A glycine, lying between leucines on a helix with no side chain to cover its backbone, marks our site on Protein C10 from Xenopus tropicalis. The binder is an antibody Fv. Every structure and every change in binding described here is computed, not measured.

Target: MSSLQRSAPASQNVSLPLEQVKEALGEVLNALQSPTGSARLEEARENSGNDLGKVLQLLLPAAVQIQQEVLQNYGFSPDGEGVLRFARLVKSYESQDPEIAAMSSKLKSFFLPPLPLPPHAGLSAPSS

Starting Fv: VH: QITLKESGPTLVKPTQTLTLTCTFSGFEDDDLVELFSWIRQPPGKALEWLASILDDGLKDYNPSLKSRLTVTKDTSKNQVVLTMTNMDPVDTATYYCARLHGLYLKYWGQGTLVTVSS VL: DIQMTQSPSSLSTSVGDRVTITCRASQDISNQLAWYQQKPGKAPKLLIYDATILQSGVASRFSGSGSGTDFTFTISSLQPEDVATYFCQQENPTGMTFGQGTKLEIK

Co-folded model of the target and the binder:
């Protein structure tokens, strides 16, 4: 059932069916919203404020780290490339499943602080 | 693949305002954020960061040039625009647009040489 | 503002030689340093990030080491296509500063 992990990098070969992607997304969202995850993110947000440099140095890495901890259980590498590969896989299913699209949108909201900008000024997370 | 292309004037007179446009495309890399930076390189000299912009209007500028710089992003046109006021011959440089991949500036435009002279 | 001091400013050596370039930060930047290659008339190309991690698609003869304030970039065996200017950058996308560059030539 599981692939043999002799010498090949597992992260390069990760491909999950839609239902496993949805499960992984749910677990990532749960981790980000957990008491521990939300405390880590809230501290990072407080220390970042609306400073772009601090958002990139504090908030983004904290959100990435929480995701990495979950995604290891699905065969993704425990680094930034693993999170990026997961994001691409999620993107490939967004048009097929409205729930994945909604979960993906919610996930992206954790990487950005609340902003004092008009609602239509590019609030959506970068994708496609 | 991500692509970036700078466009704008190649010759500017002293005191004029420079406007450069970075047009981007690419749908294969879903980065965590869409961060763009403007960076310049005077002939034979080191690169100098000018400005960065994230989605939703989070921006930052090189403190030594902040009063002269404005960066904006038009998501409907896939464009990032740099405006630099009161140009001077010392501002002659190749101007680059760059995009973050993960946390690193991996994607660079080809650059555009802007000469400031009478 | 974090200043990056790079050494040497130029280097001329032979194909097959080991090349070493150093970069010093004015304050502790942990592992937050990148190395770039720039050929004449071209945009910079990222080679190494986080001081030691080789960017995908970059030849294994390139490597980086160091942390804190002192960093080293190495080409284990110089090839003709490696003629370029190399520079370091402290990794802060909204306050980044760059080394002045090392021009690498072949004798």

Binder residues carry H: (heavy) or L: (light), target residues have no prefix, and numbering is sequential along each chain. The glycine is Gly53, with Leu52, Leu56, Gln57 and Leu60 on its helix and Asp51 just before it. Another helical stretch offers Val83, Leu84, Arg88 and Lys91, and a loop adds Pro113 and Leu115. Each mutant is compared with its parent, the best design so far.

We begin with H:E34K/H:D56N. H:Glu34 grazes Pro126, and H:Asp56 has no regular partner. Under this pair, predicted affinity holds steady, so we keep the starting design. H:Asn56 rests on Leu112 and Leu115, while H:Lys34 lies near the like charge of Lys91; gain and penalty may cancel.

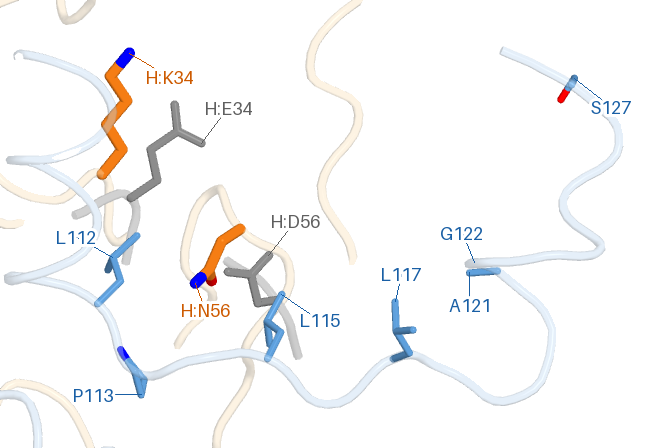
H:E34K/H:D56N near Leu112, Pro113 and Leu115, with old side chains gray, new ones orange and target residues blue. Only one of the repeated predictions is pictured each time, with dashes for its possible hydrogen bonds; the text goes by what most predictions agree on, which may be fewer bonds.

In H:E34K/H:L58M/H:G102L, the same glutamate goes, along with H:Leu58, which touches Asn50, Leu52 and Pro113, and H:Gly102, which skims Leu84. The predicted effect on affinity is slightly beneficial, and this becomes the parent. H:Met58 spans Leu52 and Leu115, H:Leu102 covers Gly80 and Leu84, and H:Lys34 is unengaged. Added nonpolar burial may help, though the pose also moves.

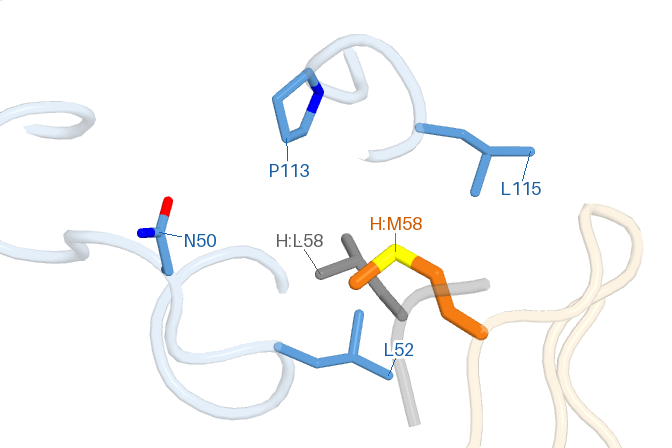
H:L58M beside Asn50, Leu52, Pro113 and Leu115.

H:M58L/H:H101E replaces that methionine on Leu52 and Leu115, and a histidine hydrogen-bonded to Glu81. On the target, this is a probable impairment. H:Leu58 meets Leu52 and Pro113, and H:Glu101 lies on Leu84 without the bond. The Fv shifts and H:Leu103 leaves Leu60 and Pro61, which may add to the cost.

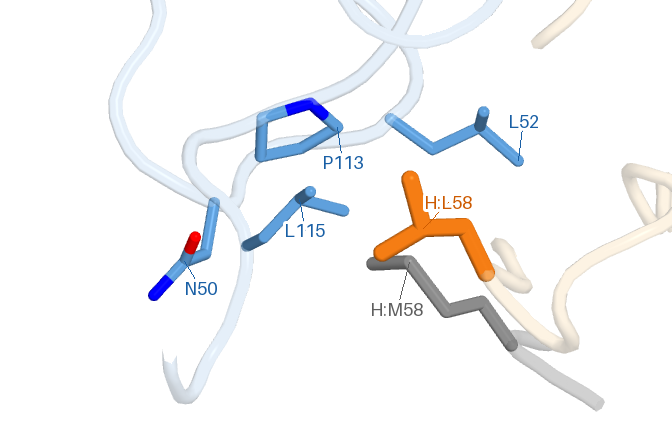
H:M58L with Asn50, Leu52, Pro113 and Leu115.

H:D56N/H:M58L pairs the same reversion with replacement of H:Asp56, now against Leu115. Predicted affinity goes up, and we have a new parent. H:Leu58 reaches Leu52, Pro113 and Leu115 together, while H:Asn56 only brushes the loop. Taking a charge off a nonpolar surface plausibly helps, as may the leucine's fit.

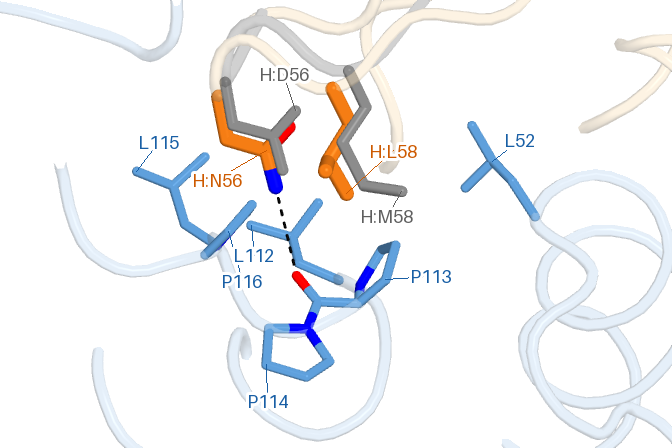
H:D56N/H:M58L by Leu52 and the loop from Leu112 to Pro116.

Consider H:L32P/H:L58M/L:T94V. H:Leu32 contacts Leu60, Val83 and Leu84, H:Leu58 links Leu52 to the loop, and L:Thr94 sits on Leu52 and Gly53, hydrogen-bonding to the glycine's backbone. The expected effect on affinity is strongly detrimental. No reliable pose emerges, so contacts cannot explain the result, although valine lacks threonine's hydrogen-bonding hydroxyl.

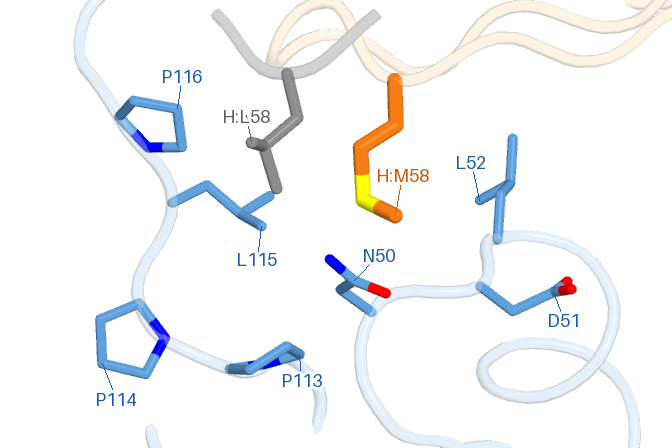
H:L58M near Leu52, Pro113 and Leu115.

H:V33Y/H:K59N/L:T94L changes a valine on Leu56 and Leu60, an unengaged lysine and the same threonine. Binding is probably impaired in the model. H:Tyr33 adds Phe111 and Leu112, bonding to the Phe111 backbone, and H:Asn59 grazes Leu52. L:Leu94 reaches Leu56 but forfeits the Gly53 bond. The altered pose also breaks salt bridges to Arg88 and Lys91, and these polar losses may outweigh the new packing.

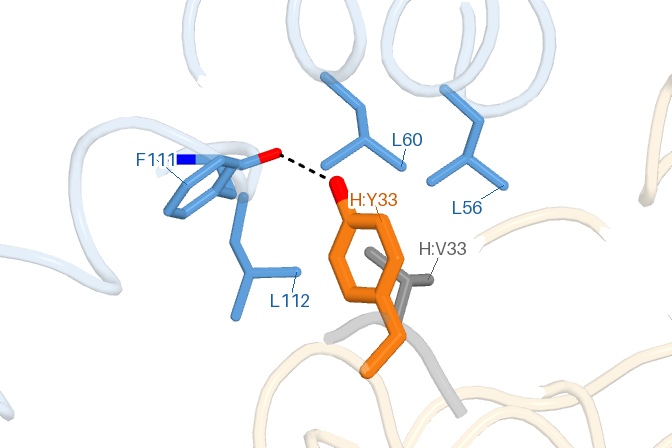
H:V33Y among Leu56, Leu60, Phe111 and Leu112.

L:Q32K/L:N92E replaces two neighbors of Gln57, of which L:Gln32 hydrogen-bonds to it. Under these replacements, computed affinity goes down. L:Lys32 disengages and L:Glu92 takes over the bond, while H:Asp29 loses its salt bridge to Lys91. An acid in the vicinity of Asp51 may also be unwelcome.

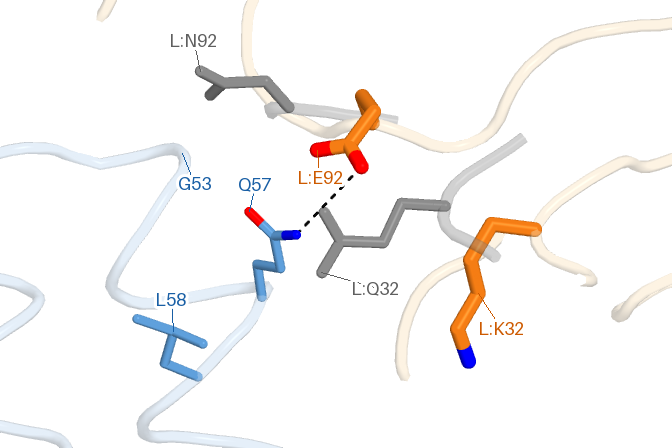
L:Q32K/L:N92E with Gly53, Gln57 and Leu58.

H:L32P/H:L103M/L:N92R alters H:Leu32 on Leu60, Val83 and Leu84, H:Leu103 on Leu60 and Pro61, and L:Asn92 on Gln57. No effect on affinity is expected, and the parent stays. H:Pro32 touches Leu84 and Phe111, H:Met103 keeps the leucine's partners while adding Ser2 and Gln57, and L:Arg92 pairs with Asp51. That salt bridge may offset losses elsewhere, such as the Glu81 bond.

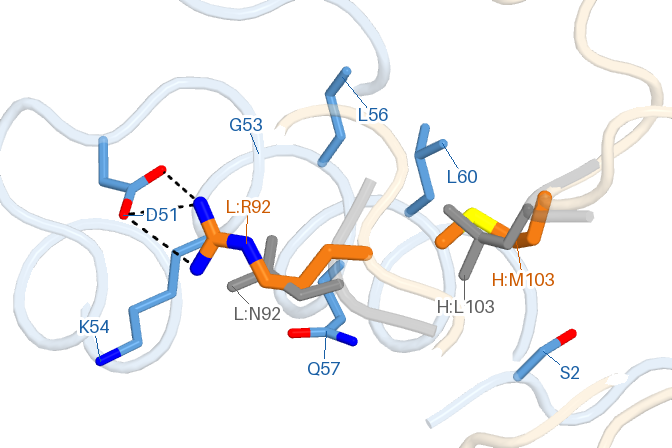
H:L103M/L:N92R around Asp51, Gly53, Gln57 and Leu60.

In H:D31V/H:L58F, the old aspartate skims Leu84 and the leucine holds Leu52, Pro113 and Leu115. The prediction on the target is a probable impairment. H:Val31 gains Val83, Ala87 and Phe111, and H:Phe58 adds Pro116. Yet H:Leu32 leaves Val83 and H:Asp29 switches its salt bridge from Lys91 to Arg88, so the new packing may simply displace better contacts.

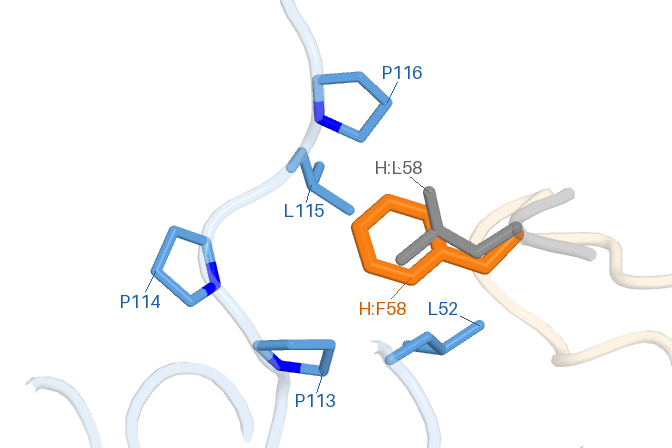
H:L58F against Leu52, Pro113, Leu115 and Pro116.

H:H101E/H:L102N removes the histidine bonded to Glu81 and the leucine over Gly80, Glu81 and Leu84. Predicted affinity falls sharply. H:Glu101 pairs with Arg88 and H:Asn102 touches Leu4, in a changed pose where H:Asp29 loses its Lys91 bridge and H:Leu58 leaves Pro113. The new ion pair apparently cannot pay for that rearrangement.

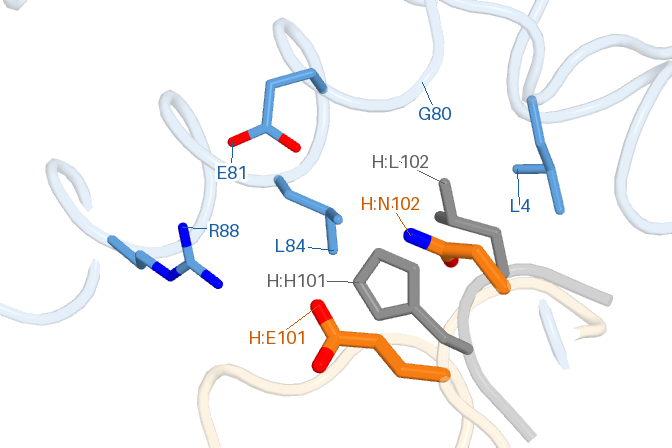
H:H101E/H:L102N with Leu4, Glu81, Leu84 and Arg88.

H:L102N/H:Y104R replaces that same leucine and a tyrosine with no lasting contact. The computed effect on affinity is beneficial, and this mutant becomes the parent. Neither new side chain steadily touches the target; H:Leu103 trades Pro61 for Gln57, and the Glu81 bond disappears. The contacts do not explain the gain.

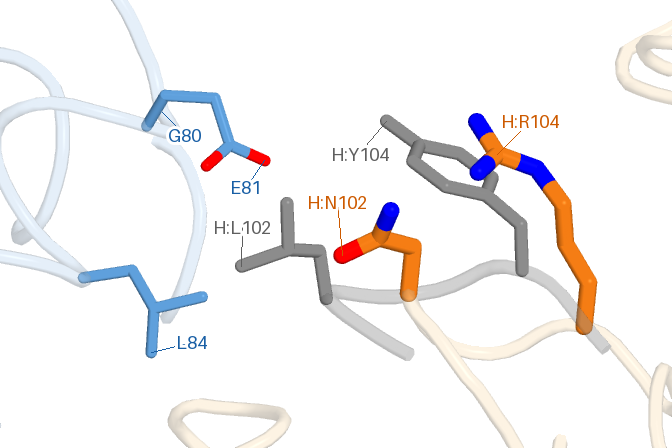
H:L102N/H:Y104R shown with Gly80, Glu81 and Leu84.

In H:K34E/H:D55E/H:H101E, the lysine lies near Lys91 and the other two residues are unengaged. On the target, the model calls it a probable wash, so none is kept. H:Glu55 pairs with Lys108 and touches Leu112, perhaps offset by H:Leu58 leaving Leu52. H:Glu34 and H:Glu101 find no partner.

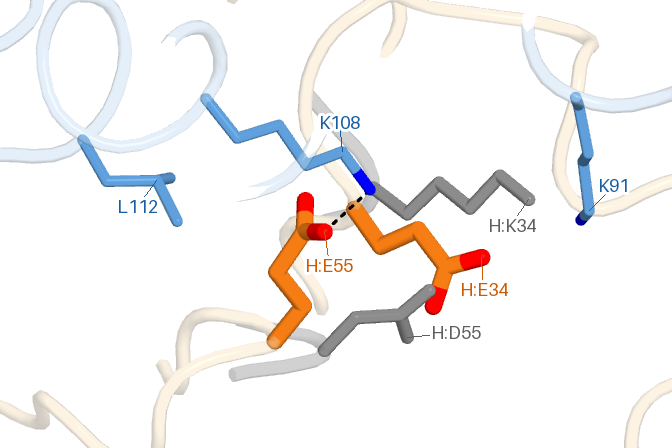
H:K34E/H:D55E with Lys91, Lys108 and Leu112.

Now take H:D29W/L:N92E. H:Asp29 makes a backbone hydrogen bond to Arg88 and a salt bridge to Lys91; L:Asn92, in this parent, bonds to Asp51 and touches Gly53. Under this pair, modelled affinity drops steeply. H:Trp29 retains a backbone bond and spreads over Glu81, Leu84, Arg85 and Arg88, while L:Glu92 loses contact. The missing salt bridge and repulsion from Asp51 are both plausible causes.

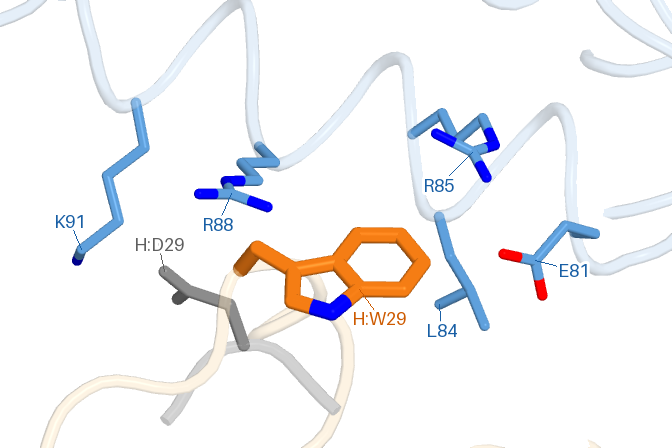
H:D29W beside Glu81, Leu84, Arg85, Arg88 and Lys91.

H:L103M/L:N92E/L:T94V changes the leucine on Leu56 and Gln57 and the residues bonded to Asp51 and Gly53. The predicted effect is severely detrimental. H:Met103 keeps only Leu56, L:Val94 keeps only Leu52, and L:Glu92 turns to Gln57. Losing both original hydrogen bonds probably loosens the light chain's hold.

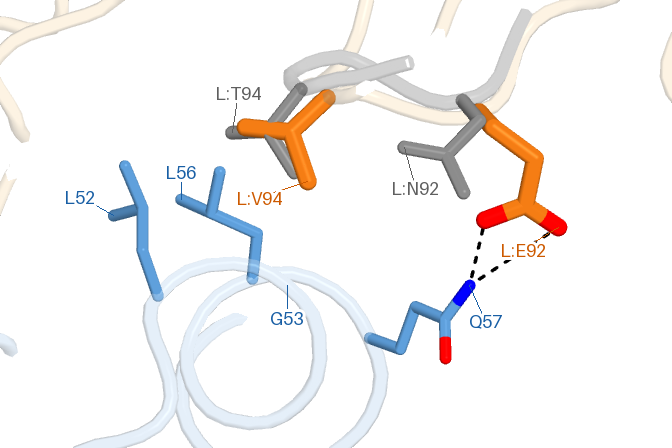
L:N92E/L:T94V by Leu52, Gly53 and Gln57, with the old binder laid onto the new pose.

H:F36D/L:I53S/L:T94V replaces two residues without steady contacts, plus the threonine on Gly53. We expect a probable impairment of binding. H:Asp36 stays off the target, L:Ser53 brushes Ser7 and Ala8, and L:Val94 loses Gly53. That loss may matter, as may a charge replacing an aromatic ring that could support the heavy chain's fold.

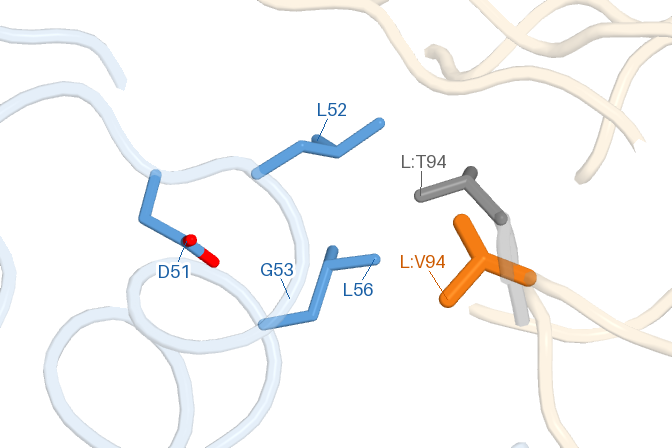
L:T94V near Asp51, Leu52, Gly53 and Leu56.

H:L32P/L:T94V combines the threonine replacement with one at H:Leu32, here on Val83 and Leu84. Predicted affinity goes far down. H:Pro32 contacts Leu84 and Phe111, and L:Val94 covers Leu52 and Gly53 without bonding. Since proline was tolerated in another combination, suspicion falls on the missing hydroxyl, though the Lys91 salt bridge also goes.

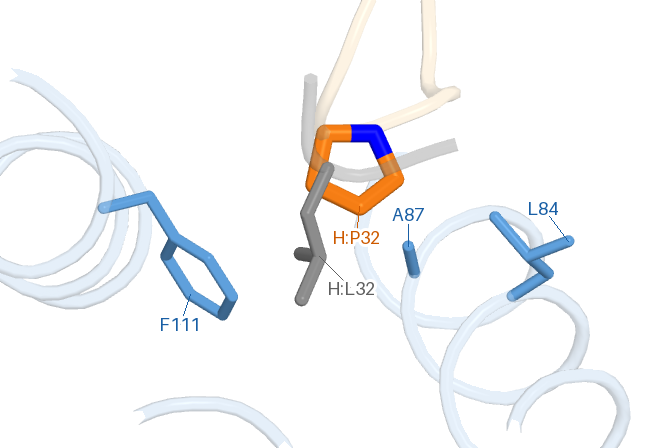
H:L32P with Leu84, Ala87 and Phe111, the old binder overlaid on the new pose.

H:D29W/L:T94V replaces the partners of Lys91 and Gly53 together. The computed effect on affinity is highly detrimental. H:Trp29 lies along Arg88, Lys91 and Ser92, and L:Val94 still touches Leu52 and Gly53. Both surfaces remain covered, suggesting that packing cannot substitute for the salt bridge and the hydroxyl's bond.

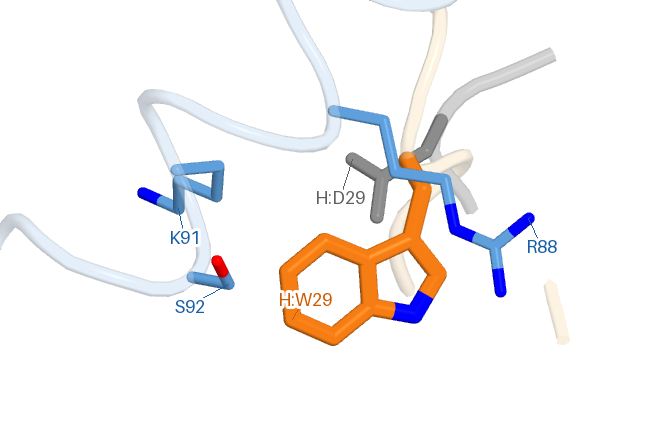
H:D29W alongside Arg88, Lys91 and Ser92.

In H:N56M/H:L103H/L:Q32T, the asparagine grazes Leu112 and Leu115, the leucine rests on Leu56 and Gln57, and the glutamine skims Gln57. On the target, a major impairment is predicted. The model finds no trustworthy pose to interpret, but a polar histidine may suit Leu56 poorly.

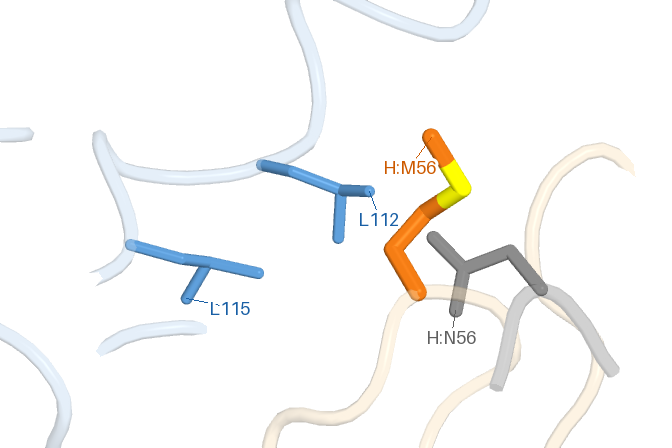
H:N56M with Leu112 and Leu115.

H:L58F/H:L103S enlarges the leucine on Leu52, Pro113 and Leu115 and shrinks the one on Leu56 and Gln57. Under these replacements, expected affinity falls heavily. Again the placement is too uncertain to read. Serine would bury little of Leu56, and phenylalanine may fit the loop less well.

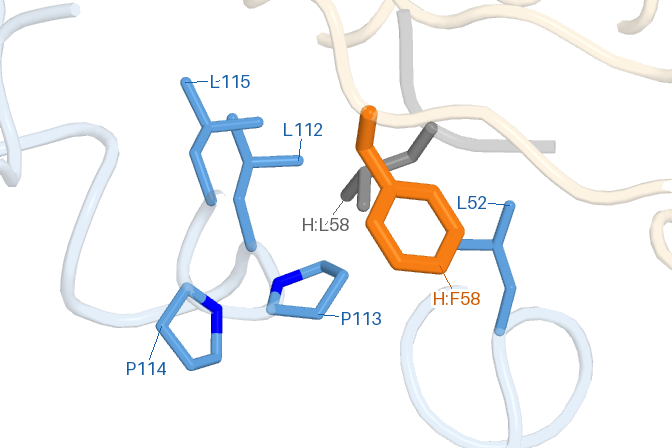
H:L58F near Leu52, Leu112, Pro113 and Leu115.

The best design is therefore the parent reached with H:L102N/H:Y104R, which differs from the start by H:E34K/H:D56N/H:G102N/H:Y104R. It is predicted to bind far better than the starting Fv, with moderate confidence in the interface.

Final Fv: VH: QITLKESGPTLVKPTQTLTLTCTFSGFEDDDLVKLFSWIRQPPGKALEWLASILDNGLKDYNPSLKSRLTVTKDTSKNQVVLTMTNMDPVDTATYYCARLHNLRLKYWGQGTLVTVSS VL: DIQMTQSPSSLSTSVGDRVTITCRASQDISNQLAWYQQKPGKAPKLLIYDATILQSGVASRFSGSGSGTDFTFTISSLQPEDVATYFCQQENPTGMTFGQGTKLEIK

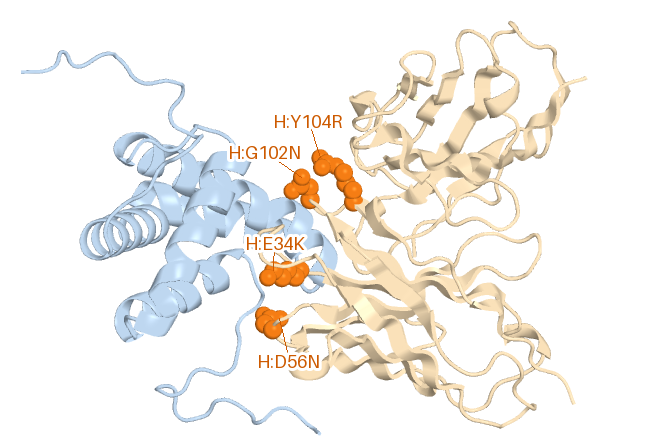
The final complex, with the target pale blue, the binder pale orange and side chains that differ from the start as orange spheres.

What does this target want? Since replacements always come in groups here, each preference is an inference. The predictions favor medium-sized aliphatic side chains on its nonpolar surface: H:Leu32 on Val83 and Leu84, H:Leu58 between Leu52 and the loop, and H:Val33, H:Leu54, H:Leu103 and L:Pro93 around Leu56. At the edges they favor specific polar partners, above all the hydroxyl of L:Thr94 for the Gly53 backbone, then acidic H:Asp29 for Lys91 and L:Asn92 for Asp51. They also lean toward neutral H:Asn56 and the H:Asn102/H:Arg104 pair.

They disfavor nonpolar replacements of L:Thr94, glutamate for L:Asn92, tryptophan for H:Asp29, phenylalanine for H:Leu58 and polar replacements of H:Leu103. Extra packing does not improve predicted binding here when it comes at the expense of the polar anchors.